# Recognition of a Clostridium PemK/MazF Toxin by a Minibinder

A protein surface that mixes exposed hydrocarbon, charges of both signs and open stretches of backbone poses a problem of matching. A partner must cover the nonpolar groups while replacing the hydrogen bonds that nearby polar groups make with water. Here that surface belongs to a PemK/MazF family toxin from a Clostridium type II toxin-antitoxin system, and the partner is an 82-residue minibinder.

Target sequence: MVTKYKDFDVIEDDRSFAWGEIWKVRDALVTLLPTDRVNVPRNIHPCRLIVITQNCEENNNKYFPVIRVAPLASDIKYQQKFDILLKKDIDATGIDKTCMIQMHLEQPMLKKDLFEKVGEVSEDKLYEIIALEADLIGLDLDGQTDNDEE

Starting binder: SEGLPEVDWDALAEPEAMEEYMRLYTELLAEAMEARGMGEDDEGLSPTSNSAPQDDGPPNPEKNAMYLEAMARAFQAWLEAQ

Here is the predicted structure of the unmutated complex.
């Protein structure tokens, strides 16, 4: 018999977590780079919104305590290549202003730390997430070649 | 001298506990901002909203101190309600 955690039930989670849902987490648990290395200390916030970027059976496996997420930020004037714009009331529910998904900061999170579901992104934004996931790993989903001259 | 408690995040580990704490925090922060006239001029976040944070610019020590105090006061209120 091997006990990996003293209180294994502390990390079990039998709630439901779906791809594209937006949740609140404690801000300090979210890694922001390069911000966390260049703005020390960063501005204090009580919590931060994240979007669930994982879509597999483990999302709802109560014995799999980790889920992949990406943070939301409202610094839209600094939108860059791996940021996905979310317009309030158009691209997501549960947000109260236009913001962006920072896909380059996609990171693991304990499911237990997602404490409040606030909404979800639109289907079109899920497809944008897929496209940037593929780009981040160098996968060409378009199937296009240099012969696309027509 | 009374110390406001340091927030014990392990005591708030269960989602329901964190959600209850955040209700207390939201109310206390809204009161603090109103007392300082800050709610109208808050360029970044409403403390009561589902806003994504704004992280640009240098840290704001006065605003950060208000947030930290509200977090500690909310934890004290949460402890007293247990």
């Amino acid at each position: 018999m091997v006990t990996k955690y003293k209180d294994f039930d502390v990390i079990e989670d039998d709630r439901s977590f779906a791809w594209g849902e937006i949740w609140k987490v404690r801000d300090a648990l979210v890694t922001l780079l390069p911000t966390d290395r260049v703005n020390v200390p960063r501005n204090i916030h009580p919590c931060r919104l994240i979007v669930i970027t994982q879509n597999c059976e483990e999302n709802n496996n109560k014995y799999f305590p980790v889920i992949r997420v990406a943070p939301l930020a409202s610094d839209i004037k600094y939108q860059q290549k791996f940021d996905i714009l979310l317009k309030k009331d158009i691209d997501a529910t549960g947000i109260d202003k236009t913001c962006m998904i920072q896909m380059h900061l996609e990171q693991p999170m304990l499911k237990k730390d997602l404490f409040e579901k606030v909404g979800e992104v639109s289907e079109d934004k899920l497809y944008e997430i897929i496209a940037l996931e593929a780009d981040l790993i160098g996968l060409d989903l378009d199937g296009q070649t240099d012969n696309d001259e027509e | 001298s009374e110390g406001l408690p340091e927030v014990d995040w392990d005591a708030l580990a269960e989602p329901e506990a964190m959600e209850e704490y955040m209700r207390l925090y939201t109310e206390l922060l809204a009161e603090a901002m109103e007392a300082r006239g800050m709610g109208e001029d808050d360029e970044g976040l409403s403390p009561t909203s589902n806003s994504a944070p704004q992280d640009d610019g240098p840290p704001n020590p006065e605003k950060n101190a208000m947030y930290l105090e509200a977090m500690a006061r909310a934890f004290q209120a949460w402890l007293e309600a247990q």

All structures and binding outcomes described here come from prediction rather than experiment.

In the starting model, binder helix 2 lies against target Phe115 and Pro46, a long loop runs past target Asp96, Ser74 and Arg48, and helix 3 meets target Ile44. Each mutant is made from, and compared with, the best design so far, called the reference.

## Pro15→Asp

Once Pro15→Asp is in the sequence, predicted affinity is lower. The proline, at the start of binder helix 2, rests against target Arg15, Lys112 and Phe115. Aspartate keeps no lasting contact, although two of those residues are positively charged, and the neighbouring salt bridge from binder Glu14 to target Lys112 disappears. The ring's fit appears to matter more than complementary charge.

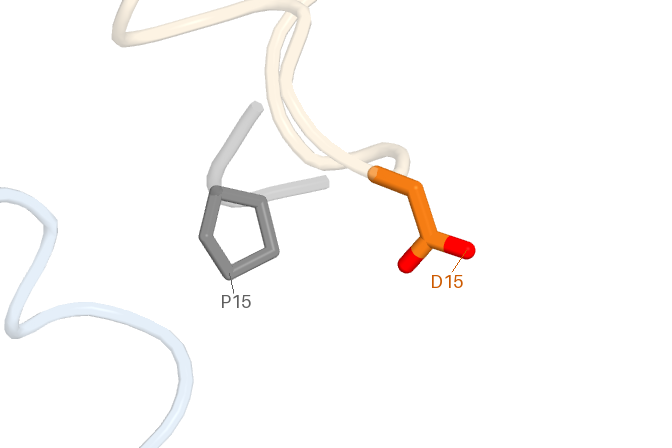
Pro15→Asp, with the old binder laid onto the new pose, the old side chain gray and the new one orange; target residues, blue in these close-ups, are too distant to be drawn here. These views use one predicted model apiece and draw its polar contacts as dashes; the discussion ignores those that don't recur across predictions.

## Pro15→Gln

As a result of Pro15→Gln, computed affinity toward the target is reduced. Glutamine forms a hydrogen bond to target Arg15, but gives up the proline's packing, and binder Glu14 again loses its salt bridge. A flexible polar side chain seems a poor exchange for a rigid ring.

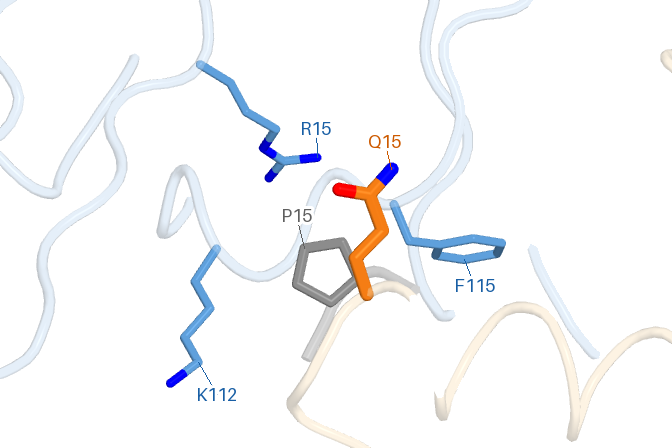
Pro15→Gln with target Arg15, Lys112 and Phe115.

## Glu19→Asp

For the binder carrying Glu19→Asp, association is predicted to be strongly disfavored relative to the reference. Glu19, in binder helix 2, lies against target Glu116, placing like charges together. Aspartate retains the charge on a shorter arm that may be less able to turn away, and it is also a poorer helix former. The mutant cannot be placed reliably on the target, so these explanations remain conjecture.

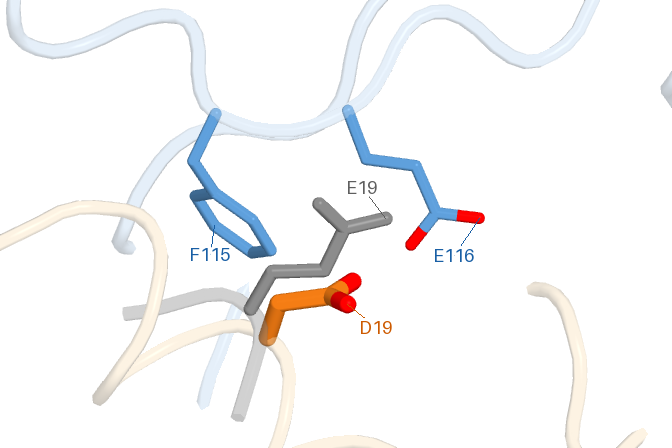
Glu19→Asp with target Phe115 and Glu116.

## Leu68→Pro

Leu68→Pro, set against the reference, comes out far worse in predicted binding. The leucine extends from binder helix 3 onto target Ile44, whereas the proline mutant yields no trustworthy arrangement of the complex. Proline lacks the amide hydrogen needed within a helix, so it probably disturbs the whole segment that faces this residue.

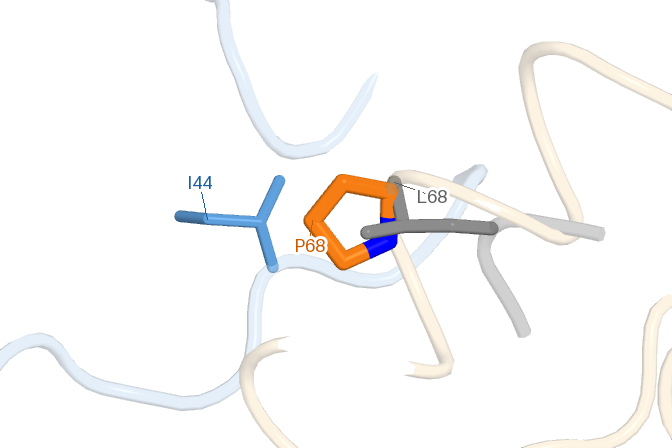
Leu68→Pro with target Ile44.

## Pro59→His

Pro59→His in the binder, compared with the reference, produces looser modelled binding. Both side chains reach from the long loop to target Pro41, so the contacts do not explain the loss. The greater bulk of histidine is one possible cause.

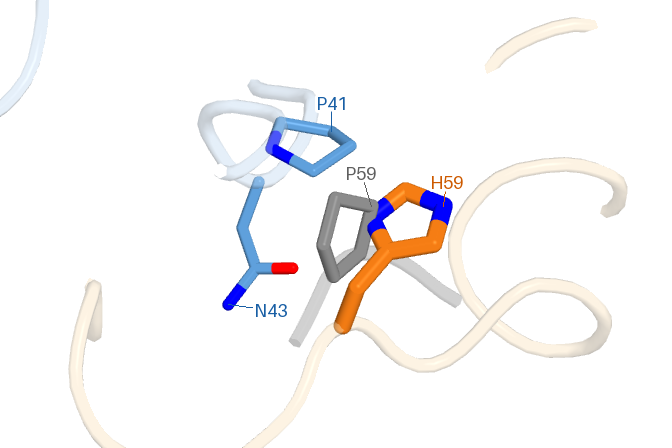
Pro59→His with target Pro41 and Asn43.

## Glu14→Asp and Pro59→Val

Once Glu14→Asp and Pro59→Val are in the sequence, affinity is expected to fall. The shorter acid, just before binder helix 2, no longer forms the salt bridge to target Lys112, while valine preserves the contact with target Pro41. Binder Ser51 also loses its hydrogen bond to target Asp96, and binder Ala52 leaves target Leu72 and Ala73. Lost reach at position 14 is a plausible cost, but neither mutation is tested alone.

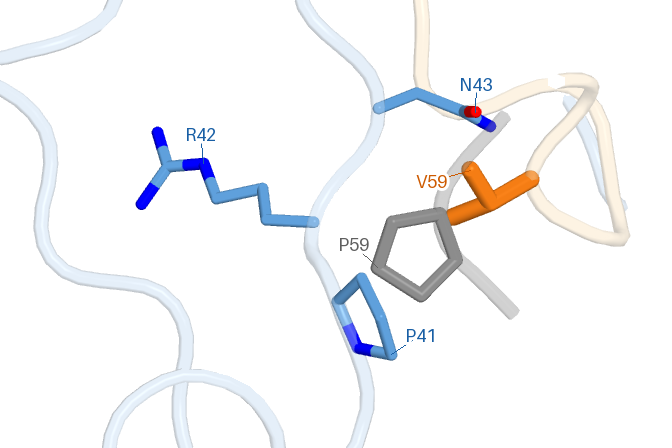
Pro59→Val with target Pro41, Arg42 and Asn43.

## Ser51→Thr

As a result of Ser51→Thr, predicted affinity is neither gained nor lost. Threonine keeps a hydroxyl at this loop position and, like serine, hydrogen-bonds to target Asp96 while leaning on target Lys97. The added methyl group brings no evident benefit, and serine stays.

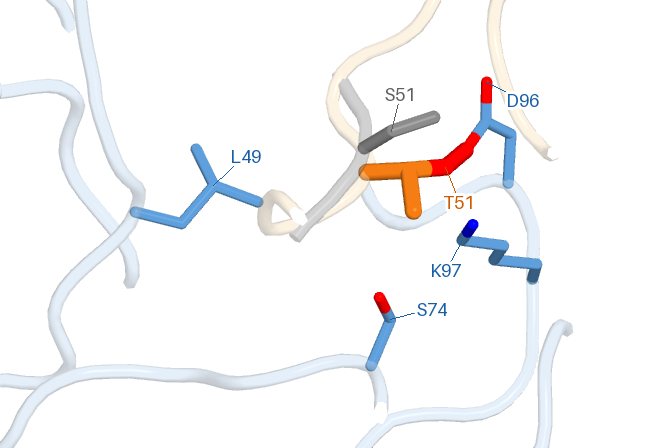
Ser51→Thr with target Leu49, Ser74, Asp96 and Lys97.

## Ser49→Gly

For the binder carrying Ser49→Gly, modelled association is on par with the reference. Glycine only grazes target Lys24, Cys47 and Leu49, and the hydrogen bonds from binder Ser49 and Ser51 to target Asp96 are lost. Binder Thr48 now bonds to that aspartate, which suggests that the loop can compensate with another hydroxyl. The mutation is not retained.

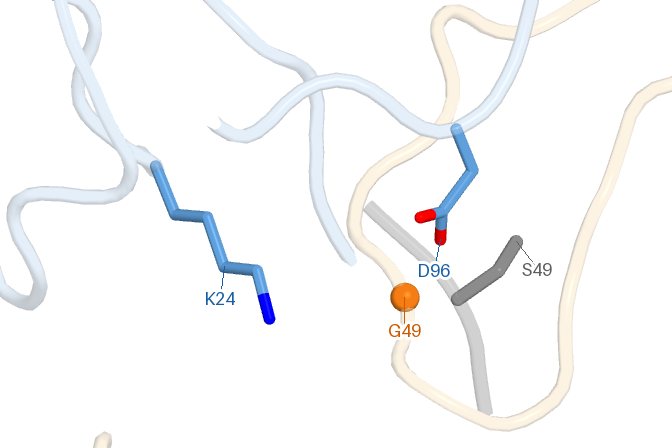
Ser49→Gly with target Lys24 and Asp96.

## Pro15→Ala

Pro15→Ala, weighed against the reference, is computed to bind less well. Alanine merely brushes target Arg15, leaving the proline's other partners, and the salt bridge from binder Glu14 is again absent. Charged, polar and small nonpolar replacements all lose ground, implying that proline both supplies packing and positions its neighbour.

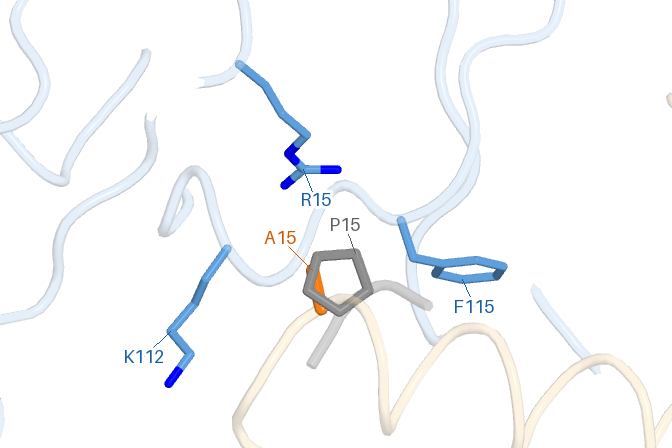
Pro15→Ala with target Arg15, Lys112 and Phe115.

## Leu68→Tyr

Leu68→Tyr, compared with the reference, produces weaker predicted binding. Tyrosine touches target Ile44 as leucine does, and no change in contacts accounts for the result. A broad aromatic ring may fit this part of helix 3 less comfortably than a branched aliphatic chain.

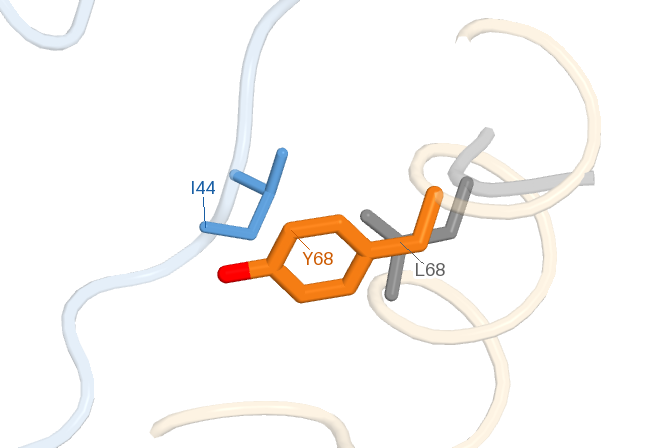
Leu68→Tyr with target Ile44.

## Glu19→Ala

Once Glu19→Ala is in the sequence, predicted affinity is higher. Alanine makes only glancing contact with target Phe115 and Glu116, but it removes the negative charge beside the latter. Relief of repulsion, perhaps helped by alanine's preference for helices, would fit both this gain and the loss with aspartate. This mutant becomes the reference.

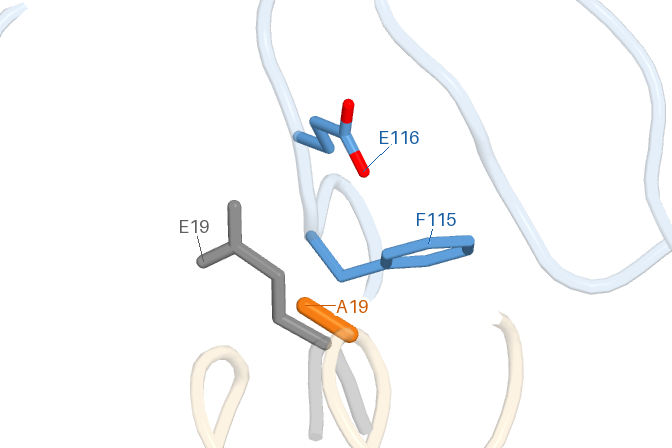
Glu19→Ala with target Phe115 and Glu116.

## Glu43→Asp and Asp55→Leu

As a result of Glu43→Asp and Asp55→Leu, computed affinity is essentially unchanged. Binder position 43 has no persistent partner with either acid. Binder Asp55 touches target Leu32 and forms a salt bridge to target Arg48, but also sits near the like charge of target Asp75, to which its backbone bonds. Leucine gives these up for a faint contact with that aspartate, and binder Asp56 loses its contacts with target Asp75 and Tyr78. Lost attraction and relieved repulsion may cancel. Neither mutation is kept.

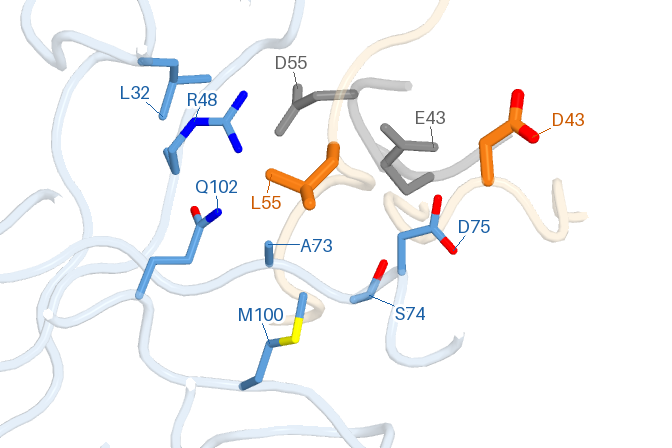
Asp55→Leu and Glu43→Asp with target residues including Leu32, Arg48, Ser74 and Asp75.

## Pro59→Ala and Tyr67→His

For the binder carrying Pro59→Ala and Tyr67→His, predicted association is favored over the reference. Alanine keeps the loop against target Pro41 and also meets target Asn43. In helix 3, where tyrosine simply rests on target Ile44, histidine hydrogen-bonds to that residue's backbone and lies along target Ile44, His45 and Pro46. Binder Trp9, Asp10 and Ala13 also gain contacts near the target's amino terminus, while binder Met22 and Gln54 lose some packing.

The imidazole's combination of a flat face and a hydrogen-bonding edge is an appealing explanation, but the credit cannot be divided between the mutations. Both enter the reference.

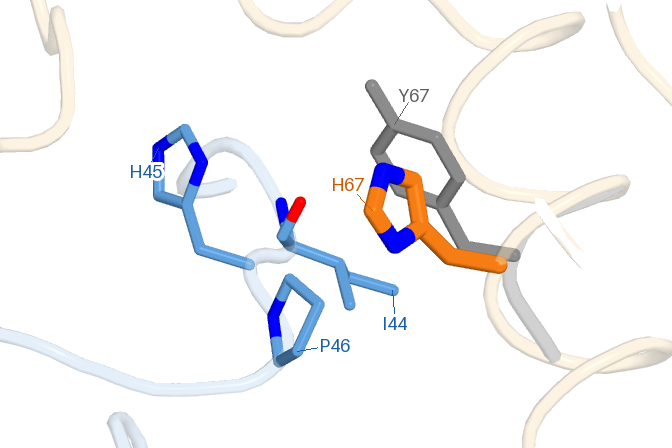
Tyr67→His with target Ile44, His45 and Pro46.

## Gln54→Ser

Gln54→Ser, set against the reference, comes out better in modelled binding. Glutamine engages target Ser74 only through the binder backbone. Serine preserves that bond, adds a backbone bond to target His45, and offers its hydroxyl to target Asp75. Nearby, binder Asp56 gains a hydrogen bond to target Tyr78.

A short donor seems to let the loop settle closer to the target. The contacts near the target's amino terminus vanish despite the gain, suggesting that they are dispensable. Serine is carried forward.

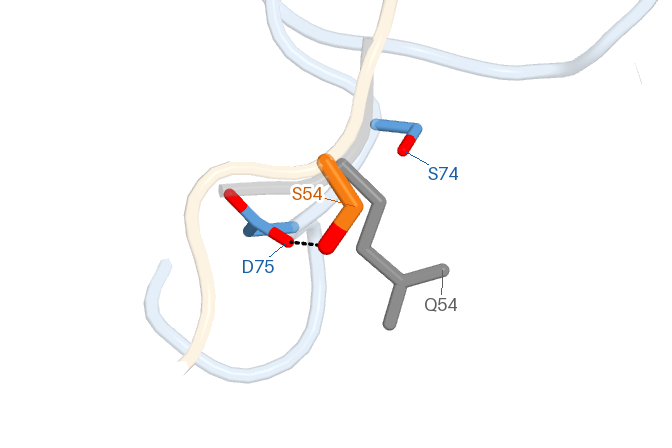
Gln54→Ser with target Ser74 and Asp75.

## Leu45→Val

Leu45→Val in the binder, compared with the reference, produces equivalent predicted binding. This loop leucine only skims target Pro46, and the shorter valine has no regular partner. There is apparently little to lose here, and the reference stands.

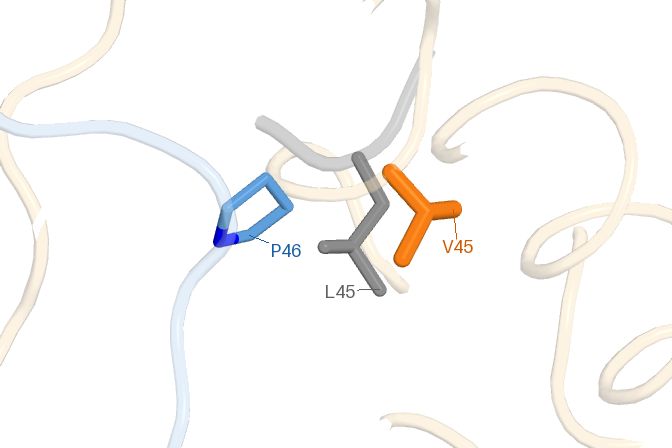
Leu45→Val with target Pro46.

## Asn60→Asp and His67→Phe

Once Asn60→Asp and His67→Phe are in the sequence, expected affinity is lower. Binder position 60 loses its backbone hydrogen bond to target Asn43. Phenylalanine still covers target Ile44, but its ring cannot hydrogen-bond to the backbone there and no longer meets target His45 or Pro46. Binder helix 2 also sheds contacts with target Phe115 and Pro46. The result is consistent with a specific role for histidine, although either mutation could contribute.

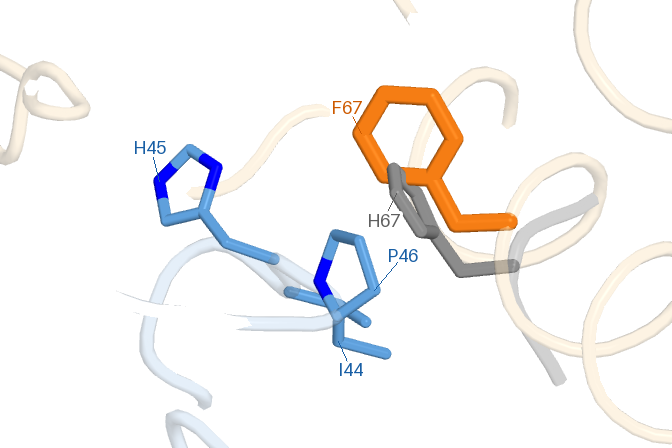
His67→Phe with target Ile44, His45 and Pro46.

## Leu24→Phe

As a result of Leu24→Phe, modelled affinity neither rises nor falls appreciably. Neither side chain at this helix 2 position engages the target consistently. Elsewhere, a salt bridge appears between binder Glu43 and target Lys97, while binder Asp56 approaches the like charge of target Asp75. Leucine is retained.

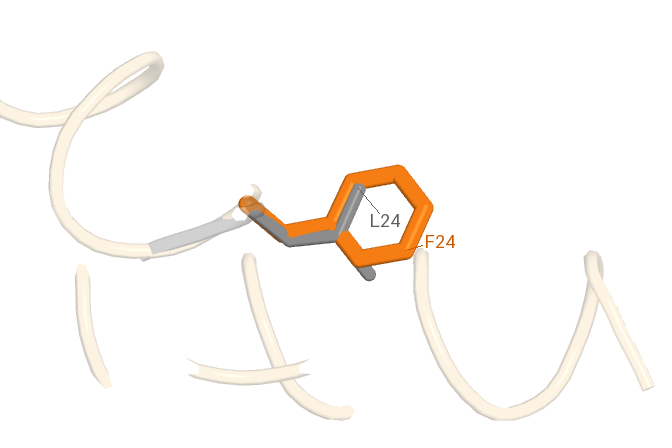
Leu24→Phe, with no target residue near enough to be drawn.

## Ser49→Gly and Asn60→Asp

For the binder carrying Ser49→Gly and Asn60→Asp, computed association is level with the reference. In this reference, binder Ser49 has only marginal contact with target Lys24 and Asp96, and glycine is similarly detached. Aspartate at binder position 60 keeps the backbone bond to target Asn43, an interaction that needs no particular side chain. Its tolerance here points toward His67→Phe as the likelier cause of the earlier loss, without proving it. Neither mutation is adopted.

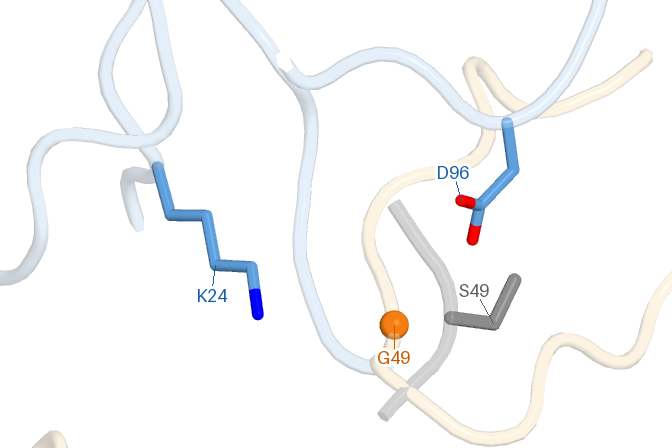
Ser49→Gly with target Lys24 and Asp96.

## The resulting design

The best design combines Glu19→Ala, Gln54→Ser, Pro59→Ala and Tyr67→His. It is predicted to bind far better than the starting binder, and its interface is modelled with confidence.

Final sequence: SEGLPEVDWDALAEPEAMAEYMRLYTELLAEAMEARGMGEDDEGLSPTSNSAPSDDGPANPEKNAMHLEAMARAFQAWLEAQ

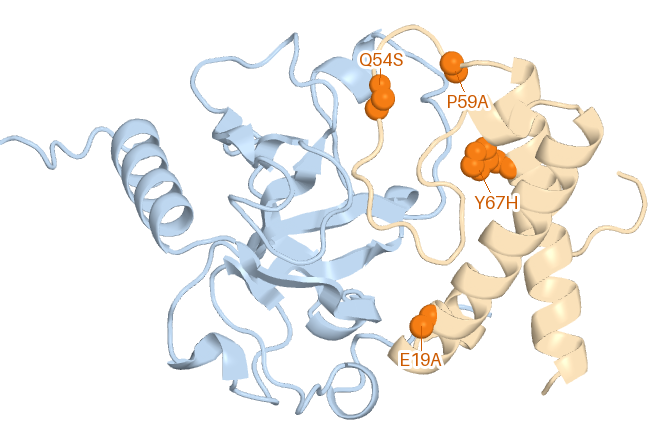
The final complex, with the target pale blue, the binder pale orange and the side chains that differ from the start as orange spheres.

## What this target asks of a binder

Around target Phe115 and Pro46, the predictions favor a largely nonpolar helix face, with rigid Pro15 followed by Met18, Ala19, Met22 and Tyr25 of the binder. Glutamate at binder position 14 has the length to reach target Lys112.

Along the binder loop, they favor compact residues and backbone hydrogen bonds. Binder Asn50 bonds to target Lys24 and Gly94, and binder Ala52 and Pro53 hold target Ser74 through their backbones, although these positions are untested by mutation. A short hydroxyl at binder position 54 suits target Asp75.

Around target Pro41 and Ile44, the preferred combination is binder Ala59 with His67, supported by the hydrogen bonds of binder Asn64 and the aliphatic packing of binder Leu68.

The predictions disfavor an acid facing target Glu116, replacement of binder Pro15, histidine at binder position 59, and proline or tyrosine at 68. They probably also disfavor a purely nonpolar ring at 67, where the target offers a backbone hydrogen bond as well as a surface to cover.